Client: My target is a VWA-like domain-containing protein from a Gammaproteobacteria bacterium: MIVAVDTSGSISETEIEQFISEIDAIKSLLRARITLLACDAGLAPDCPWVFESWDEFRLPGNIIGGGGTRFTPVFDWADMQDSAPDLLVYFTDADGPFPQQMPQYPVLWLVKGKTAVPWGQRVQLN

My starting design is a 92-residue minibinder: SRRLRRQAYMQGIVMIQFVKRHYKLSDEVVDFLYEALEEFVNAEEIDEEIVEKIEKKIRKFIKEHGIKNTEYFESFIELLKSRSDIYQAALQ

Backbone model:
Amino acid sequence: MIVAVDTSGSISETEIEQFISEIDAIKSLLRARITLLACDAGLAPDCPWVFESWDEFRLPGNIIGGGGTRFTPVFDWADMQDSAPDLLVYFTDADGPFPQQMPQYPVLWLVKGKTAVPWGQRVQLN
Amino acid sequence: SRRLRRQAYMQGIVMIQFVKRHYKLSDEVVDFLYEALEEFVNAEEIDEEIVEKIEKKIRKFIKEHGIKNTEYFESFIELLKSRSDIYQAALQ
């Protein structure tokens, strides 16, 4: 599965760490290799970070963010891989331009704030 | 297909975890949602019948437990409907 985090600066590092901790808490149920992507206006230079299903899923200490907000780079990266993910989970405030086309794999948007998403499944966060 | 069932399971597990946090759901409600998800992904056929069966169980659970805020049940039902449609389309 792909886990993408919005590093635009509108979401704090603490909030991203809490999100990562919640995914880690259910990793035994997911039984999935997790590919972490960080994106502001573009993908973070050091991504992806790969966690096997038996690894602790944790936020790397070297993520550079605070640029604008774009979601397309994550989906372009995913489309370049040899196989599609079984799920893409995106933590964001949804305040940026979205890809025009929905991918053929499920996308779950975990949204901070009230902004709608144009496609995929939306889950409200506090 | 097995991949479509896995996709539904993974999406459901993540959804349940985050609605649990946002709505501060009791363990009883969370267990009910996990059981409903398991019933869905393990059904012989993933179609409108299993979705309607689970919807009826949800309505009964809401009534029996006096649940006032039902937004997360509607989100869960919408997920099941979406996954059922995808599963049926893939069979054709």

How does it sit?

Consultant: All structures and binding effects here are computed, not measured. The binder's first helix lays Met10, Ile13, Val14 and Phe18 across a hydrophobic target surface. At one end its Arg3 and Arg6 form salt bridges with target Asp86; at the other, its Arg21 pairs with target Glu22.

Client: On that helix, Arg6 also hydrogen-bonds to the target backbone, and Gln11 rests against target Leu87. How do arginine 6 to leucine and glutamine 11 to phenylalanine affect the bound state?

Consultant: It is predicted to be greatly destabilised. No reliable pose emerges; lost polar contacts or the added ring could be responsible.

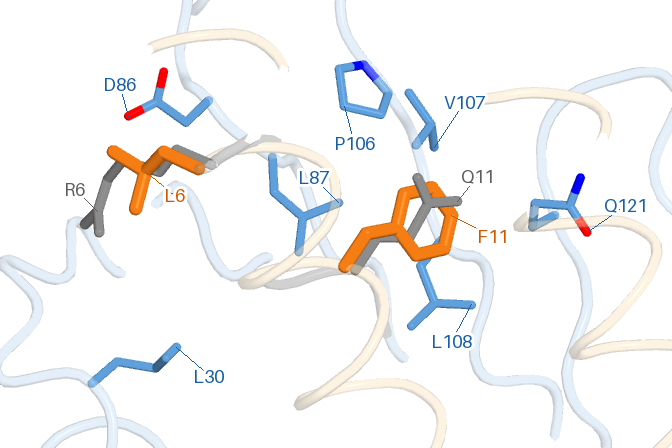
Leu6 and Phe11 in orange, with the old side chains gray and target residues, including Asp86 and Leu87, blue. Dashes in these pictures mark polar contacts in a single prediction; the text goes by what most predictions agree on, which may be fewer bonds.

Client: Arg3 pairs with target Asp86, and Met10 touches target Met1, Leu30, Asp86 and Leu87. Can I order arginine 3 to tyrosine with methionine 10 to isoleucine without losing binding?

Consultant: Yes, predicted binding holds steady. The binder shifts, Tyr3 grazing target Glu22 and Ile10 meeting target Leu110, so new packing may offset the losses. Without a gain, the start remains the working design.

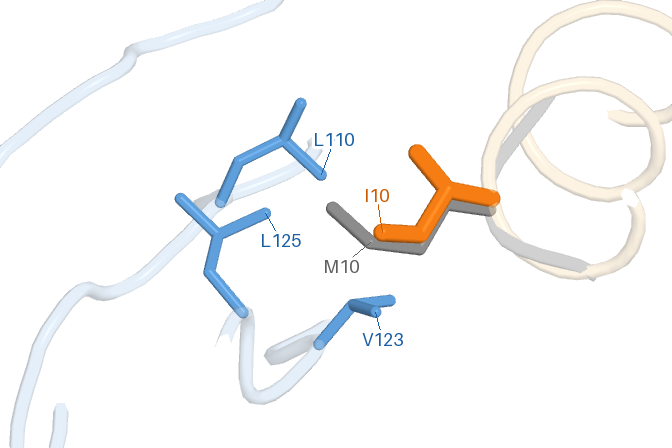
Methionine 10 to isoleucine near target Leu110, with the old binder overlaid.

Client: For my report, what should methionine 10 to alanine with arginine 21 to asparagine do? They remove that same methionine packing and the bridge to target Glu22.

Consultant: They are expected to have little effect. Ala10 skims target Val123 and Leu125, while Asn21 hydrogen-bonds to the backbone of target Asp86. Repositioning seems to compensate.

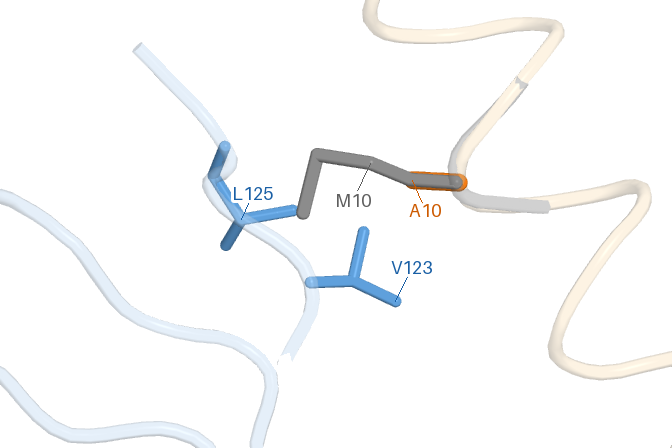
Methionine 10 to alanine near target Val123 and Leu125, with the old binder overlaid.

Client: Gln7 contacts target Asp86 and Pro106; Phe18 nestles among target Phe19, Glu22, Ile23, Leu110 and Leu125. Classify glutamine 7 to aspartate with phenylalanine 18 to glycine.

Consultant: Strongly affinity-reducing, by prediction, with no dependable pose. Glycine probably empties a hydrophobic pocket and loosens the helix, while aspartate may repel target Asp86.

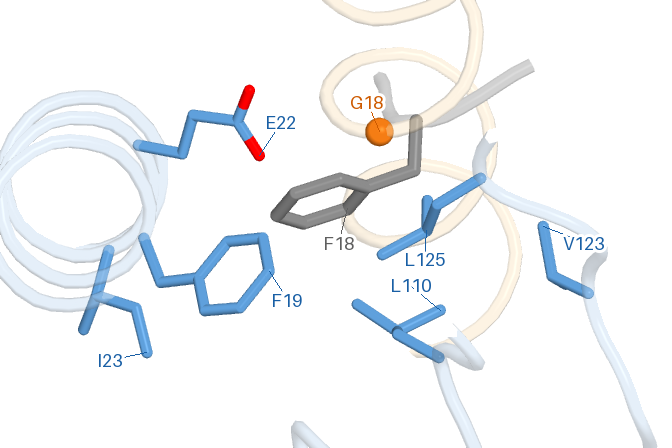
Phenylalanine 18 to glycine among target Phe19, Ile23 and Leu110.

Client: Val14 touches target Ile23, Val89 and Leu108, a turn along from Met10's patch. What happens to the bound state with methionine 10 to leucine and valine 14 to tyrosine?

Consultant: The modelled complex is much less stable, and its pose is uncertain. Tyrosine may be too large for valine's space.

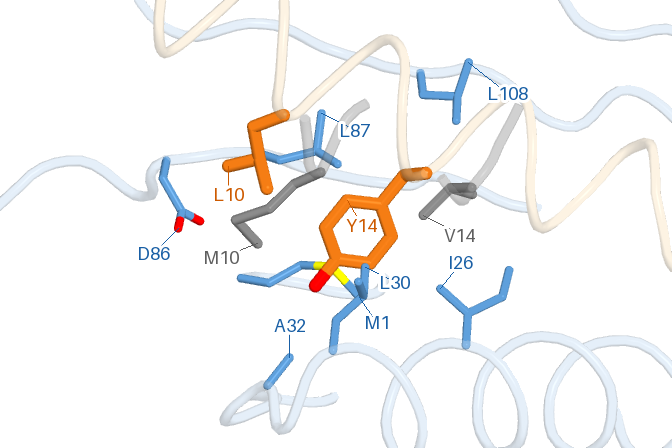
The Leu10 and Tyr14 substitutions near target Ile26, Leu30 and Leu87.

Client: Can I safely order valine 14 to tyrosine with histidine 22 to alanine? The histidine lies against target Gln124 and Asn126.

Consultant: No, predicted binding drops sharply. The pose shifts, Tyr14 moves to target Met1, Ile26, Leu30 and Leu87, and Ala22 keeps only faint contact. That again suggests the ring cannot fit valine's site.

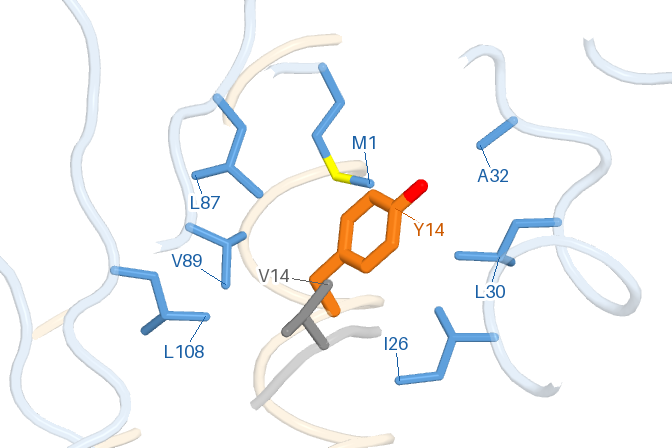
Valine 14 to tyrosine among target Met1, Ile26, Leu30 and Leu87.

Client: Briefly, what about glutamine 7 to lysine, beside target Asp86, with tyrosine 34 to alanine? That second-helix tyrosine touches target Leu29.

Consultant: Expect greatly diminished binding. Lys7 bridges to target Asp86, but Ala34 makes no lasting contact, and in the shifted pose Val14 leaves target Ile23. Lost packing may outweigh the charge pair.

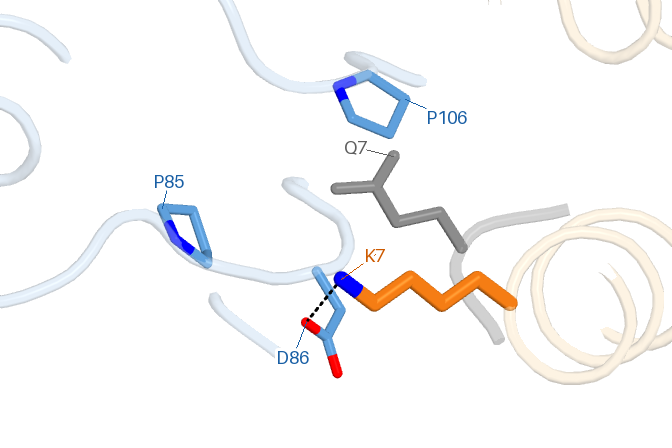
Glutamine 7 to lysine beside target Asp86 and Pro106.

Client: Then classify glutamine 7 to lysine with arginine 83 to tyrosine. Arg83, on the fourth helix, just brushes target Pro106.

Consultant: Predicted to be strongly affinity-reducing. Tyr83 settles against target Pro106, while Lys7 loses that proline and touches target Asp86 without a salt bridge. These contacts hardly explain so large a drop.

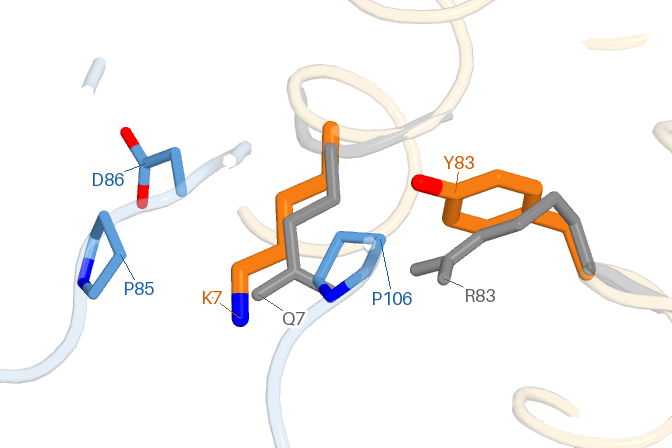
The Lys7 and Tyr83 substitutions beside target Asp86 and Pro106.

Client: Ile13 covers target Ile26, Leu29 and Leu30. How does the bound state respond to isoleucine 13 to tyrosine, again with glutamine 7 to lysine?

Consultant: It is computed to be heavily destabilised. Lys7 now pairs with target Glu22, and Tyr13 meets target Leu108 and Val123, hydrogen-bonding to Gln121. Lysine is the common suspect across these designs, though never isolated.

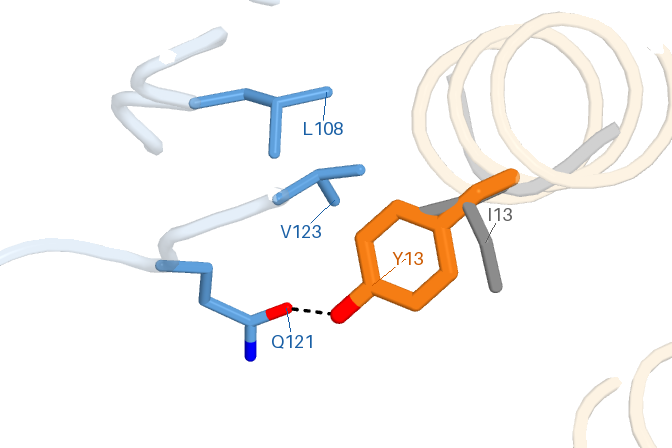
Isoleucine 13 to tyrosine near target Leu108, Gln121 and Val123, with the old binder overlaid.

Client: Met15 touches target Val123; Gln17 touches target Ile26 and hydrogen-bonds to Glu22. Can I order methionine 15 to aspartate with glutamine 17 to arginine without worry?

Consultant: No, binding is expected to fall steeply, and no trustworthy pose appears. Burying aspartate's charge against a hydrophobic surface is a plausible cause.

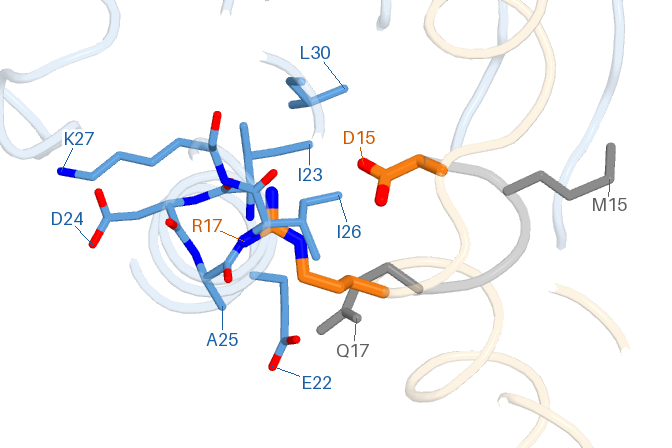
The Asp15 and Arg17 substitutions laid onto the earlier pose, near target Glu22 and Ile26.

Client: In short, what should histidine 22 to glutamate with tyrosine 34 to glutamine do? The histidine contacts the target's C-terminal residues, the tyrosine its Leu29.

Consultant: Essentially no effect is expected. The binder shifts, its new glutamate approaching target Asp86 and Gln34 grazing target Gln121. The contacts don't explain why neighbouring like charges are tolerated.

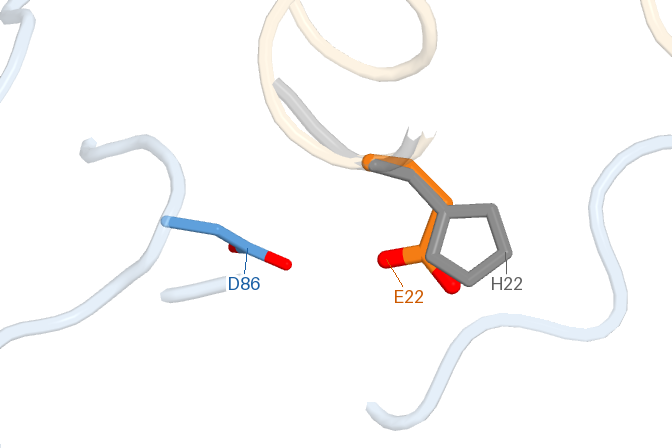
Histidine 22 to glutamate near target Asp86, with the old binder overlaid.

Client: How would you classify methionine 15 to tyrosine with histidine 22 to arginine, replacing contacts with target Val123, Gln124 and Asn126?

Consultant: Neutral, as modelled. Tyr15 lies against target Leu29 and Leu30, and Arg22 bridges to target Asp86, apparently an even trade.

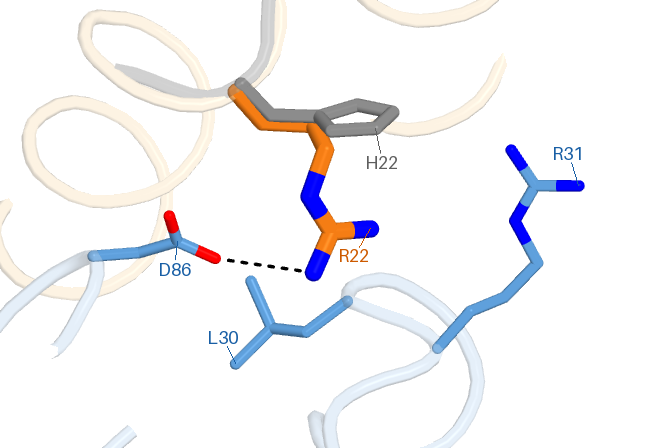
Histidine 22 to arginine near target Leu30, Arg31 and Asp86, with the old binder overlaid.

Client: How would you characterise the bound state after phenylalanine 18 to aspartate, in the pocket by target Phe19, and histidine 22 to glutamine, by the target's C-terminus?

Consultant: Severely destabilised, the prediction says. The binder adopts a different pose where neither residue holds contact. As with glycine, losing the ring probably costs important hydrophobic burial.

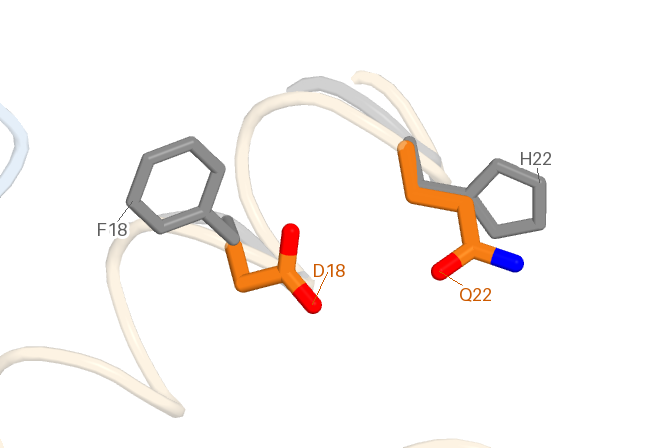
The Asp18 and Gln22 substitutions, with the old binder overlaid.

Client: Arg6 and Gln7 both engage target Asp86. Can I order arginine 6 to tryptophan with glutamine 7 to tryptophan and keep binding?

Consultant: Yes, binding is predicted to stay level. In a shifted pose, Trp6 covers target Leu110 and Val123 through Leu125, while Trp7 meets target Gln18, Phe19, Glu22 and Leu125. Broad aromatic packing may replace the polar contacts. The working design is still the start.

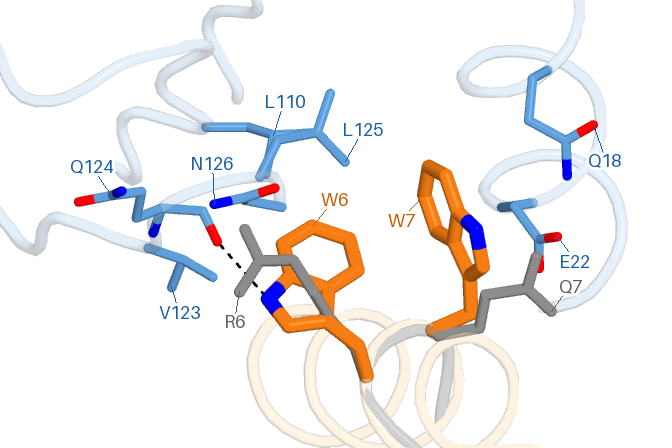
The Trp6 and Trp7 substitutions near target Glu22, Val123 and Leu125, with the old binder overlaid.

Client: Gln11 touches target Leu87, and Gln17 target Glu22 and Ile26. What do I report for glutamine 11 to methionine with glutamine 17 to arginine?

Consultant: Expected to enhance binding, so both enter the working design. With a shift in pose, Met11 reaches target Leu87, Pro106 and Gln121, while Arg17 bridges to target Glu22 and lies along Ile26 and Leu29. Flexible hydrophobic packing and charge pairing could both contribute. This also points to Asp15 as the likelier culprit when it accompanies Arg17.

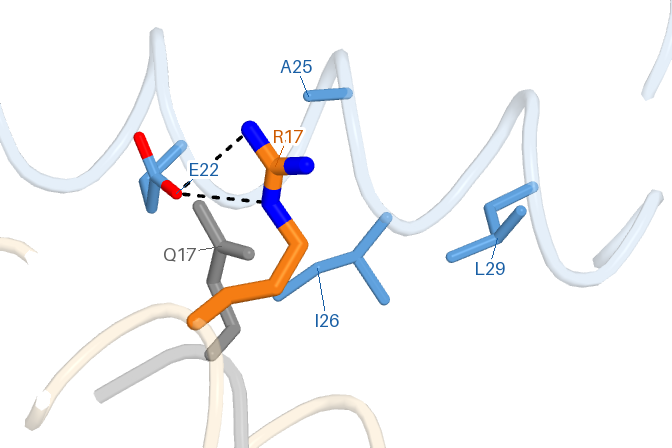
Glutamine 17 to arginine beside target Glu22, Ile26 and Leu29.

Client: In this working design, His22 touches target Leu125, and fourth-helix Ser84 has no persistent target contact. Classify histidine 22 to phenylalanine with serine 84 to glycine.

Consultant: Affinity-enhancing, by prediction, and both are kept. Phe22 stays on target Leu125, now joined by binder Tyr23, although Arg17 loses its packing against target Glu22. Gly84 stays out of contact. A more hydrophobic ring plausibly suits the leucine, but an indirect glycine effect remains possible.

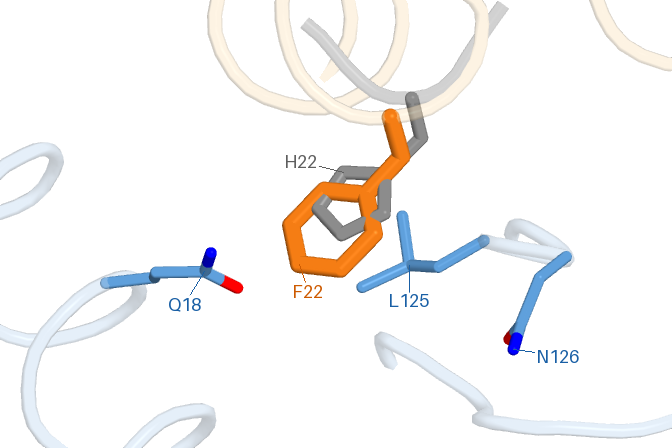
Histidine 22 to phenylalanine near target Gln18, Leu125 and Asn126.

Client: Which design is best overall?

Consultant: The one carrying Met11, Arg17, Phe22 and Gly84, with a confidently modelled interface and far better predicted binding than the start: SRRLRRQAYMMGIVMIRFVKRFYKLSDEVVDFLYEALEEFVNAEEIDEEIVEKIEKKIRKFIKEHGIKNTEYFESFIELLKSRGDIYQAALQ

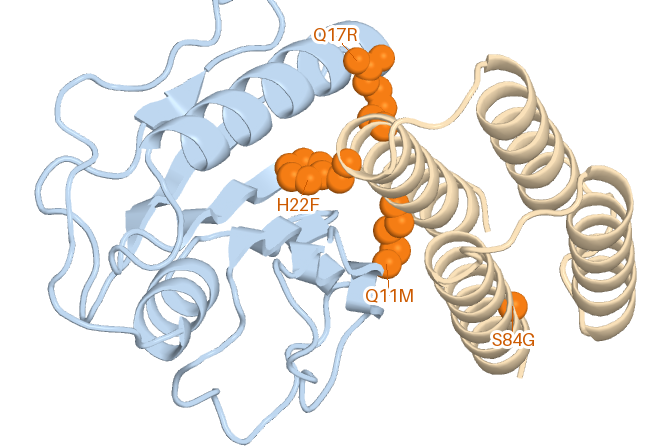
The final complex, target pale blue and binder pale orange, with the substituted side chains as orange spheres.

Client: What does this target want from a binder?

Consultant: The predictions favor a helix with a hydrophobic face. Binder position 18 suits an aromatic ring among target Phe19, Ile23 and Leu110, and position 14 a compact nonpolar side chain by target Val89 and Leu108. Binder Met10, Met11, Ile13 and Met15 surround them, while Phe22 and Tyr23 cover target Leu125. At the edges, binder Arg17 and Arg21 pair with target Glu22, and Arg3 with target Asp86, though positions 3, 10 and 21 tolerate some change when the pose adjusts.

The predictions disfavor glycine or aspartate at 18, tyrosine at 14, aspartate at 15, and lysine or aspartate at 7. Because every substitution comes paired with another, each of these preferences is an inference.